Client: The target is the 2-oxoglutarate carboxylase large subunit.

Target sequence: MKKFRIKVNGQEYEVEVEEIGQEKPKQGSSPKPFSSQPSAGNGNIVAPMPGVVTAVKIKAGDLVRSEQPLLTLEAMKMENEIPADRSGVVKEVLVKEGQGVGAGELLVVIV

Starting binder: SGKVDLTIEFLDPVSEKARKKAEEILKKYKKVLDEAAKKGLEKAMRQAIRFMIRNIAKAIREAN

Modelled complex:
């Protein structure tokens, strides 16, 4: 088991890397618990960076779970899976395969 | 300014391959985080941190 720490503007994230074959959820960094901190706009999945959508794995009406992959974004010559940040029903998918998106652009709405 | 202070510390030894991959990912995400901070895109910044951490963990797991 390997650990590393990331600092972002003084905020620390400590991460444990599990061995292959374990399926237990990890809570080494503060992965977002549901509703501990209420905020407006929950369920709005935004692009973290500019890129191109390479796969869309869900459609409007689908039931999804937190951390479920919704789509894949190619950015920085890497494929990045974009997971749900909450469980719920997909209300709207605002992007298609092959579509270019910018940072902060709304991709999926989960209700 | 719009510059994010971003560092990584390995608490356990990792292979040279894993270290290089993790540093490459960190460098790429440094630019993403700087842009998000400059534009005040707080939610995009939090998602980028989350993705960066996942990609680094994957690289360490696969390269070790």
């Amino acid at each position: 088991m390997k650990k590393f720490r990331i600092k972002v503007n003084g905020q620390e994230y400590e991460v444990e890397v599990e061995e292959i074959g374990q399926e237990k959820p990890k809570q080494g960094s503060s992965p977002k618990p549901f509703s501990s901190q209420p905020s407006a706009g929950n369920g709005n999945i935004v692009a973290p960076m500019p890129g191109v959508v390479t796969a869309v794995k869900i459609k409007a009406g689908d039931l999804v779970r937190s951390e479920q992959p919704l789509l894949t974004l190619e950015a920085m010559k890497m494929e990045n899976e974009i997971p749900a940040d909450r469980s719920g029903v997909v209300k709207e998918v605002l992007v298609k395969e092959g579509q270019g998106v910018g940072a902060g652009e709304l991709l999926v709405v989960i209700v | 300014s719009g510059k994010v202070d971003l560092t990584i510390e390995f608490l356990d030894p990792v292979s040279e391959k894993a270290r290089k991959k993790a540093e490459e990912i960190l460098k790429k995400y440094k630019k993403v985080l700087d842009e998000a901070a400059k534009k005040g895109l707080e939610k995009a910044m939090r998602q980028a941190i989350r993705f960066m951490i996942r990609n680094i963990a994957k690289a360490i797991r696969e390269a070790n």

Consultant: All structures and binding effects discussed here are computed, and none is measured.

Client: With the starting binder as the baseline, what do p.Leu11Val and p.Ala57Gly do?

Consultant: They are predicted to be harmless. In a binder loop, Val11 keeps the backbone hydrogen bond to target Lys3, though its shorter side chain no longer reaches target Glu14. In the binder's second helix, Gly57 gives up most of alanine's contact with target Phe4. The baseline stays.

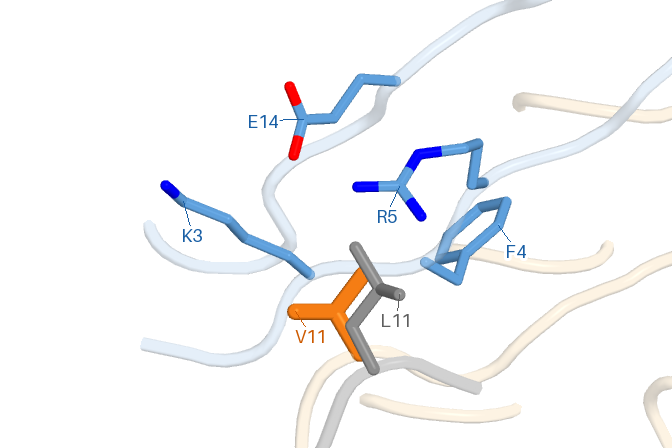
The p.Leu11Val site, with the old side chain gray, the new one orange, and target Lys3, Phe4, Arg5 and Glu14 blue. Throughout, dashed lines are the polar contacts of just the one model drawn; a bond that most other predictions lack is treated as absent in the text.

Client: What about p.Asp5Glu with p.Thr7Glu?

Consultant: The ranking hardly moves. Binder positions 5 and 7, just before and within its strand, hydrogen-bond through their backbones to target Asn9 and Lys7. Glutamate preserves those bonds, which probably explains the tolerance.

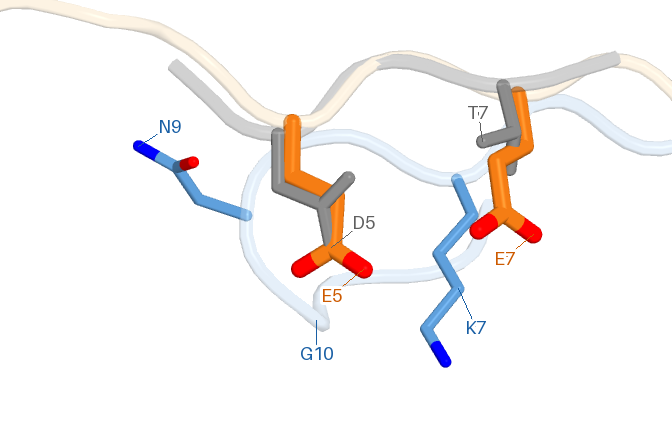
The mutations p.Asp5Glu and p.Thr7Glu beside target Lys7, Asn9 and Gly10.

Client: And p.Ala44Tyr with p.Arg61Tyr?

Consultant: That design ranks worse. Both tyrosines extend the reach of the binder's second helix, adding hydrogen bonds to the backbones of target Pro48 and Ile20. However, binder Val32 loses target Met49 and Met76, and binder Leu41 loses target Ala103. The added bulk may unsettle existing hydrophobic contacts.

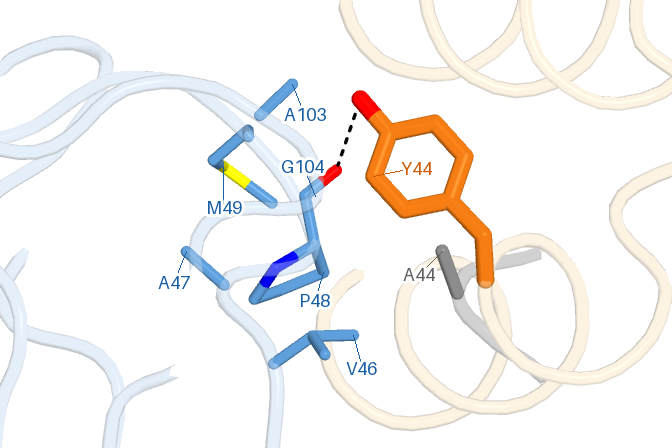
The p.Ala44Tyr site with target Ala47, Pro48, Met49 and Ala103.

Client: How do p.Asp12Gly and p.Phe51Tyr fare?

Consultant: About level with the baseline. In the binder's loop, Gly12 drops aspartate's hydrogen bonds to target Lys3. In the second helix, Tyr51 rests against target Pro48, Ile82 and Pro83, as the similar phenylalanine ring does. A new bond from binder Arg50 to the backbone of target Ala84 may offset the loop's loss.

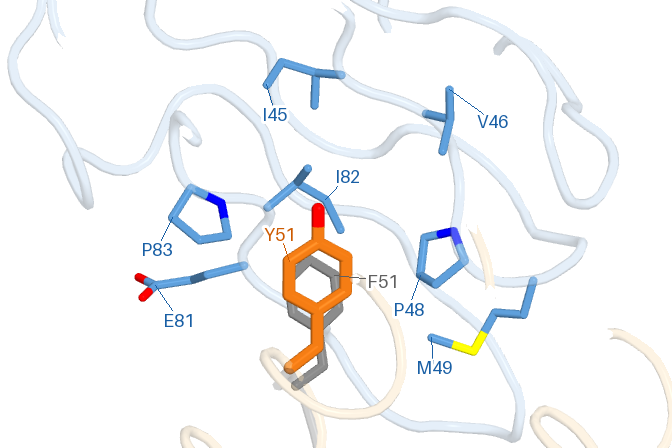
The p.Phe51Tyr site with target Pro48, Ile82 and Pro83.

Client: What happens with p.Phe51His and p.Arg61Asp?

Consultant: They are expected neither to help nor to hurt. The binder's smaller, more polar His51 retains target Pro48 and Ile82 but loses Pro83. Binder Asp61 still meets target Val17 and Ile20, suggesting that this nonpolar contact needs no positive charge.

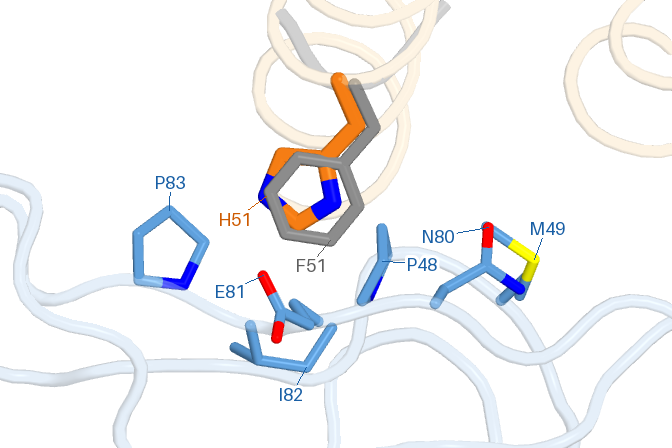
A view of p.Phe51His near target Pro48, Ile82 and Pro83.

Client: Do p.Thr7Val and p.Lys43Leu change anything?

Consultant: The design ranks about the same. Valine suits a strand, and binder Val7 maintains the backbone pairing with target Lys7. In the second helix, Leu43 touches target Val46 as lysine does, so either side chain's hydrocarbon seems sufficient here.

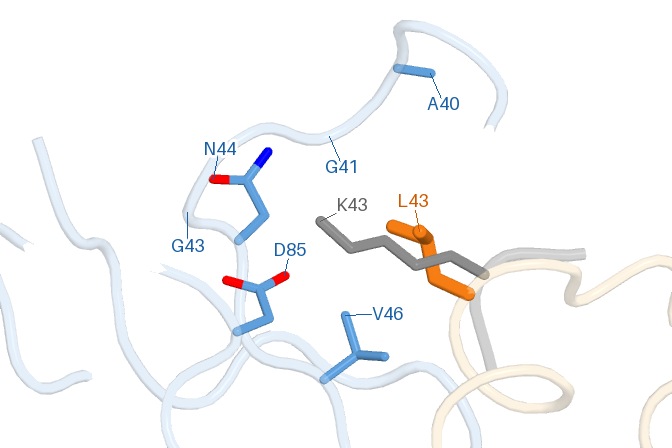
The p.Lys43Leu site beside target Asn44 and Val46.

Client: What of p.Leu11Glu with p.Ala48Met?

Consultant: This pair is expected to hurt. Binder Glu11 gains a salt bridge to target Arg5, but loses leucine's contact with target Phe4 and sits near the like charge of target Glu14. Binder Met48 reaches target Pro48 and Met49, while binder Val32 loses Met49. Repulsion or crowding could be responsible.

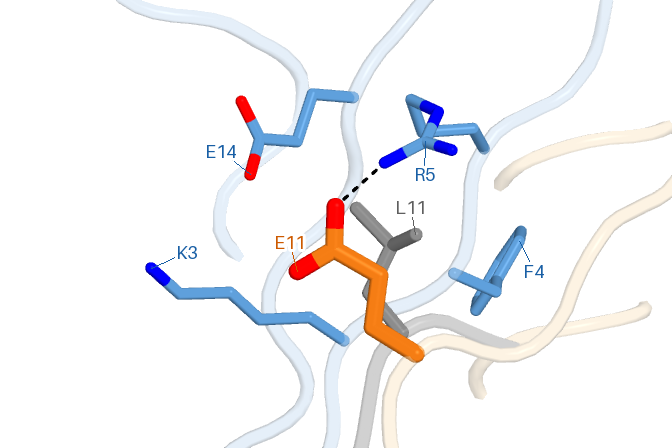
The p.Leu11Glu site among target Lys3, Phe4, Arg5 and Glu14.

Client: And p.Ala36Asn with p.Phe51Leu?

Consultant: This design ranks better and becomes the baseline. In the binder's first helix, Ala36 has no stable partner, whereas the Asn36 amide hydrogen-bonds to the backbone of target Pro48. Binder Leu51 covers target Pro48, Ile82 and Pro83 without an aromatic ring. The new bond is a plausible cause, but either mutation could contribute.

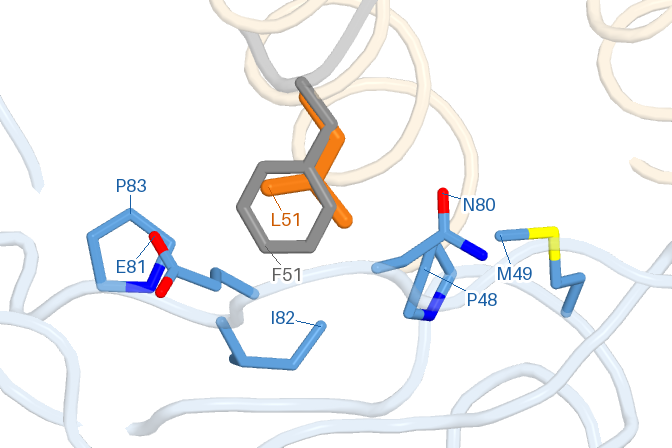
A view of p.Phe51Leu against target Pro48, Ile82 and Pro83.

Client: How do p.Phe10Leu and p.Lys28Gln compare?

Consultant: They are predicted to be harmful. Binder strand position 10 only grazes target Lys3 and Phe4 with either side chain. In the first helix, Lys28 lies along target Met76, which the shorter glutamine scarcely reaches. That loss may matter, as might an effect of Leu10 on the binder's own fold.

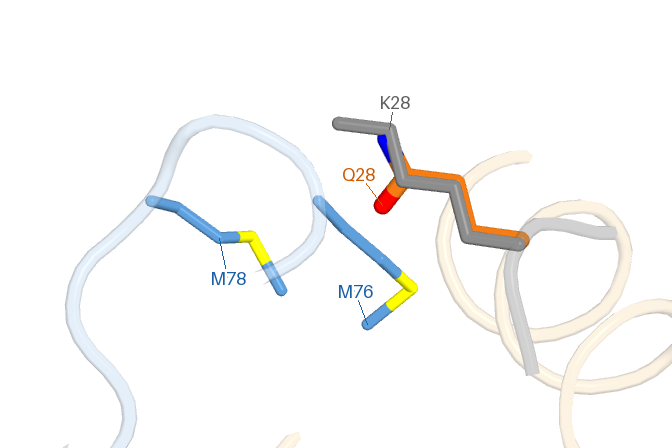
The p.Lys28Gln site with target Met76 and Met78.

Client: What about p.Ile8Leu with p.Leu51Ala?

Consultant: They are expected to help, and both join the baseline. In the binder's strand, Leu8 keeps isoleucine's hydrophobic contacts with target Phe4 and Ile6. Binder Ala51 only brushes the patch that leucine covers, but binder Ile25 now meets target Met78, Ala48 meets target Pro48, and Gln47 bonds to the backbone of target Pro83 instead of Val46. A small residue may let the helices settle differently, although binder Arg54 loses its salt bridge to target Glu67. Neither mutation is tested alone.

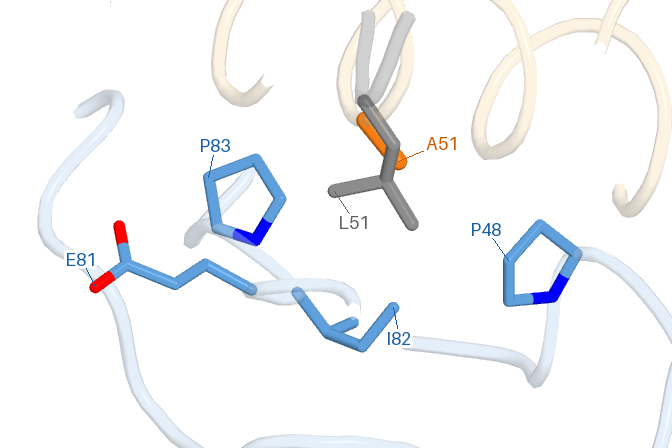
The p.Leu51Ala site with target Pro48, Glu81, Ile82 and Pro83.

Client: What do p.Leu6Val and p.Ala51Leu do?

Consultant: The result ranks worse. In the binder's strand, Val6 makes firmer contact with target Val8. With Leu51 back against target Ile82, however, the contacts just gained by binder Ile25, Gln47 and Ala48 disappear. That supports a preference for a small residue at 51, though Val6 may share the blame.

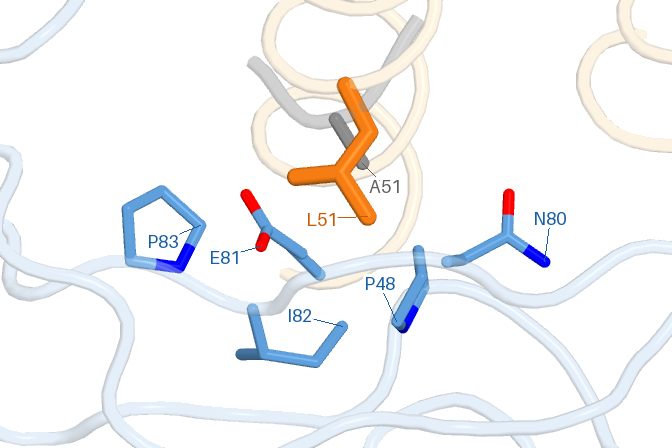
A view of p.Ala51Leu near target Pro48, Ile82 and Pro83.

Client: And p.Leu41Val with p.Ile53Ser?

Consultant: These are expected to hurt badly. Binder loop position 41 is marginal to the interface either way. Ile53, in the second helix, nestles against target Tyr13 and Val15, and small, polar serine largely abandons that hydrophobic surface. This looks like the main cost.

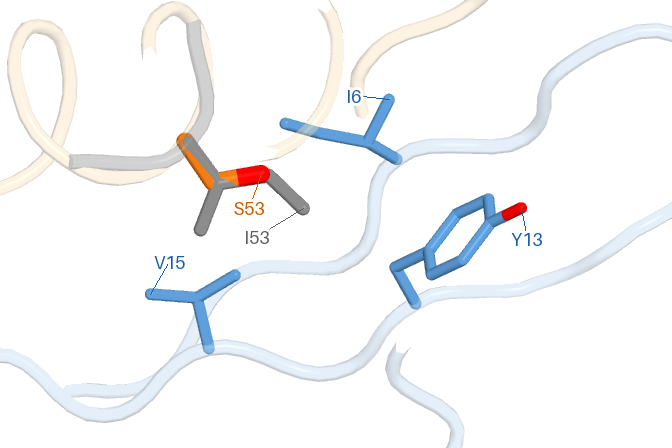
The p.Ile53Ser site facing target Ile6, Tyr13 and Val15.

Client: How does p.Leu11Val fare with p.Lys43Leu?

Consultant: It ranks worse, although each appears in a harmless pair on the starting binder. Binder Val11 again loses target Glu14, while Leu43 closes on target Val46. Elsewhere, binder Ala48 loses target Pro48, and binder Asn55 loses its bond to the backbone of target Glu81. The local contacts offer no clear explanation; the pairing or the changed baseline may matter.

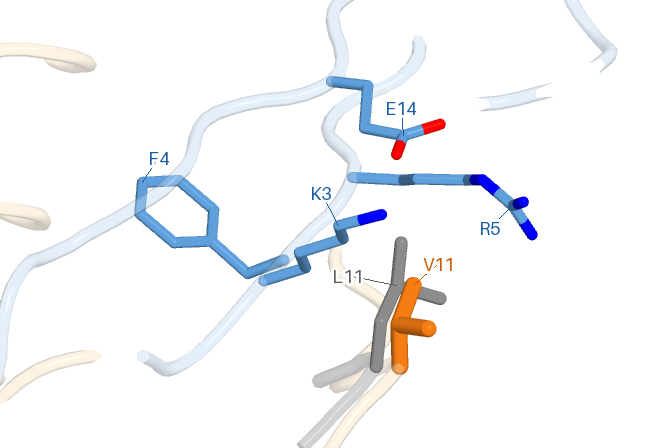
A view of p.Leu11Val beside target Lys3, Phe4, Arg5 and Glu14.

Client: What comes of p.Leu41Met and p.Gln47Met?

Consultant: They are predicted to be harmless, and the baseline stands. Binder Met41 reaches target Ala103 more fully. Binder Met47 trades glutamine's contact with target Ile82 and bond to Pro83 for contact with Ile45, keeping Val46 and Pro48. Nonpolar gains may balance the polar loss.

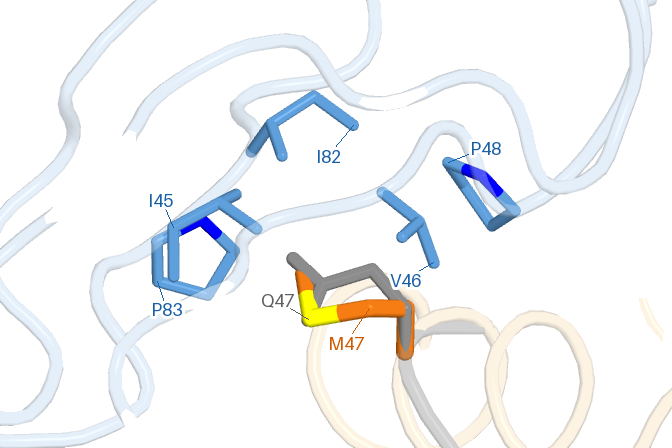
The p.Gln47Met site with target Ile45, Val46, Pro48, Ile82 and Pro83.

Client: What about p.Glu9Arg with p.Val14Ala?

Consultant: The ranking is essentially unchanged. Binder Arg9 forfeits the salt bridge to target Arg5 but keeps their backbone hydrogen bond, and Ala14 in the binder's loop gains contact with target Lys2. Strand pairing seems to count for more than that charge pair.

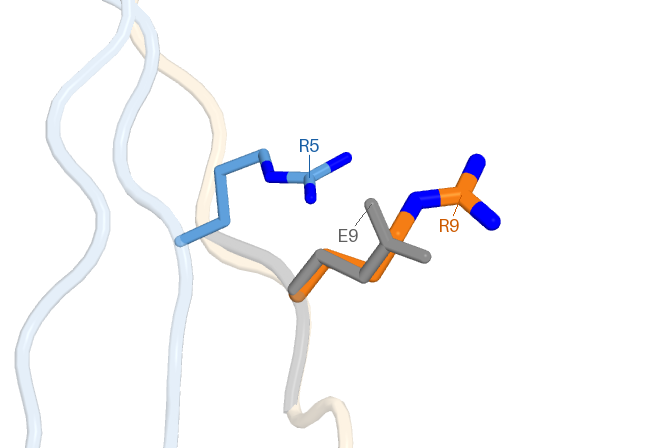
The p.Glu9Arg site opposite target Arg5.

Client: And p.Tyr29Leu with p.Arg61Gln?

Consultant: This design ranks far worse. In the binder's first helix, Tyr29 lies against target Met49 and Met76 and hydrogen-bonds to target Asn80. Leucine loses the bond and most of that contact. Binder Gln61 keeps target Val17 but loses Glu19 and Ile20. Since aspartate at 61 is tolerated in an earlier design, position 29 is the likelier cause.

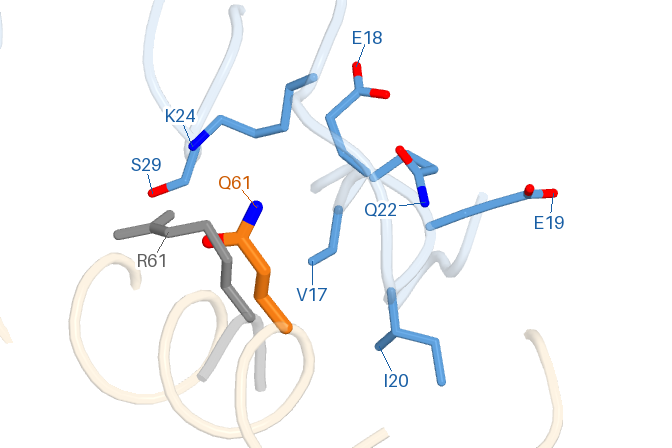
The p.Arg61Gln site near target Val17, Glu19 and Ile20.

Client: How do p.Leu33Arg and p.Arg50Asn compare?

Consultant: They are predicted to be very harmful. Binder Arg50 forms a salt bridge with target Glu67, bonds to the backbone of target Ser39, and touches target Pro38, Pro83 and Asp85. Short, neutral asparagine sustains none of this. Binder Leu33 only skims target Val8, and arginine finds no lasting partner there, though its charge could disturb the binder's core.

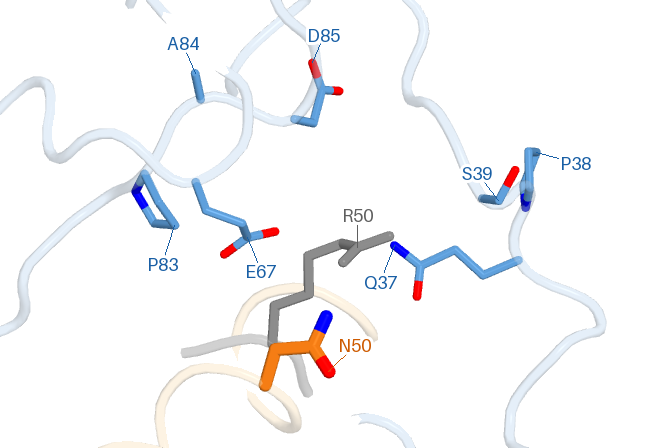
The p.Arg50Asn site with target Pro38, Ser39, Glu67, Pro83 and Asp85.

Client: What happens with p.Tyr29Arg and p.Ile53Met?

Consultant: The pair is expected to hurt greatly. Binder Met53 preserves the hydrophobic contacts with target Tyr13 and Val15. Binder Arg29 still bonds to target Asn80 but leaves Met49 and Met76, and binder Lys28 also loses Met76. A hydrogen bond alone apparently cannot replace the ring, though methionine may carry its own cost.

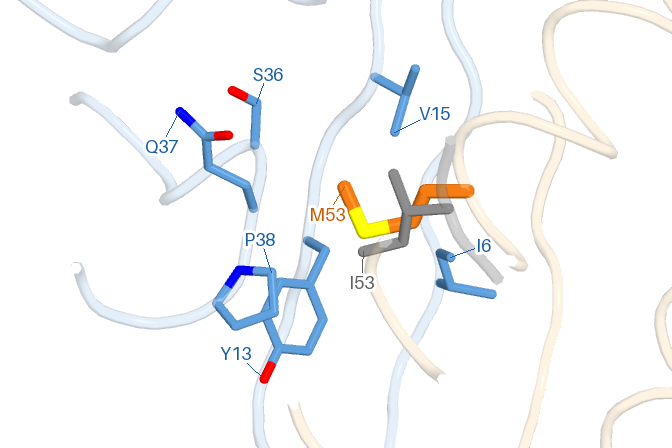
A view of p.Ile53Met facing target Ile6, Tyr13 and Val15.

Client: And p.Lys28Glu with p.Tyr29Gln?

Consultant: That ranks far worse. Binder Glu28 still touches target Met76 but cannot donate lysine's hydrogen bond to its backbone. Binder Gln29 makes only glancing contact with target Met49 and Asn80. Losing the aromatic surface against the methionines is again a likely cause.

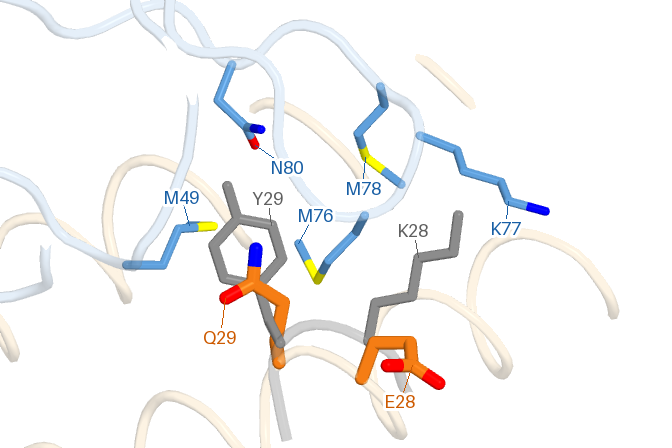
The mutations p.Tyr29Gln and p.Lys28Glu near target Met49, Met76, Met78 and Asn80.

Client: Which design is best overall?

Consultant: The one carrying p.Ile8Leu, p.Ala36Asn and p.Phe51Ala. It ranks far better than the starting binder, and its interface is predicted with confidence.

Final binder: SGKVDLTLEFLDPVSEKARKKAEEILKKYKKVLDENAKKGLEKAMRQAIRAMIRNIAKAIREAN

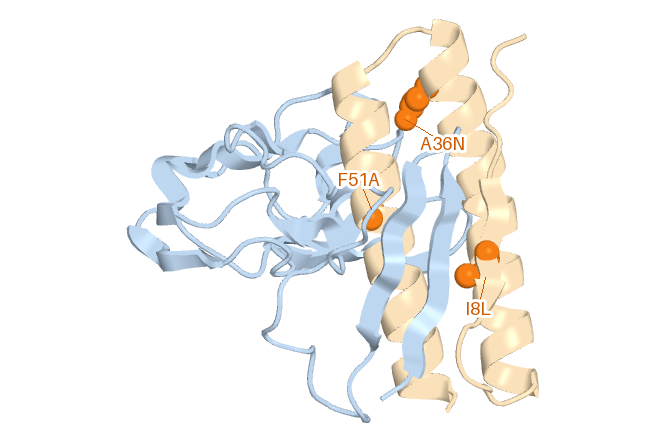
The final complex, with the target pale blue, the binder pale orange, and the side chains that differ from the start as orange spheres.

Client: So what does this target want from a binder?

Consultant: The predictions favor a binder strand whose backbone pairs with target Lys3, Arg5, Lys7 and Asn9. Side chains can vary at binder positions 5, 7 and 9, while hydrophobic Leu8, Leu11 and Ile53 cover target Phe4, Ile6, Tyr13 and Val15.

On the binder's helices, they favor aromatic Tyr29 against target Met49 and Met76, with Lys28 alongside, and long, positive Arg50 reaching target Glu67. They also favor a hydrogen-bonding Asn36 and a small Ala51 near target Pro48.

They disfavor replacing binder Tyr29 or Arg50, a small polar residue at 53, an acid at 11, and bulk at 44 or 48, even where that adds contacts. Because the mutations come in pairs, each of these preferences remains an inference.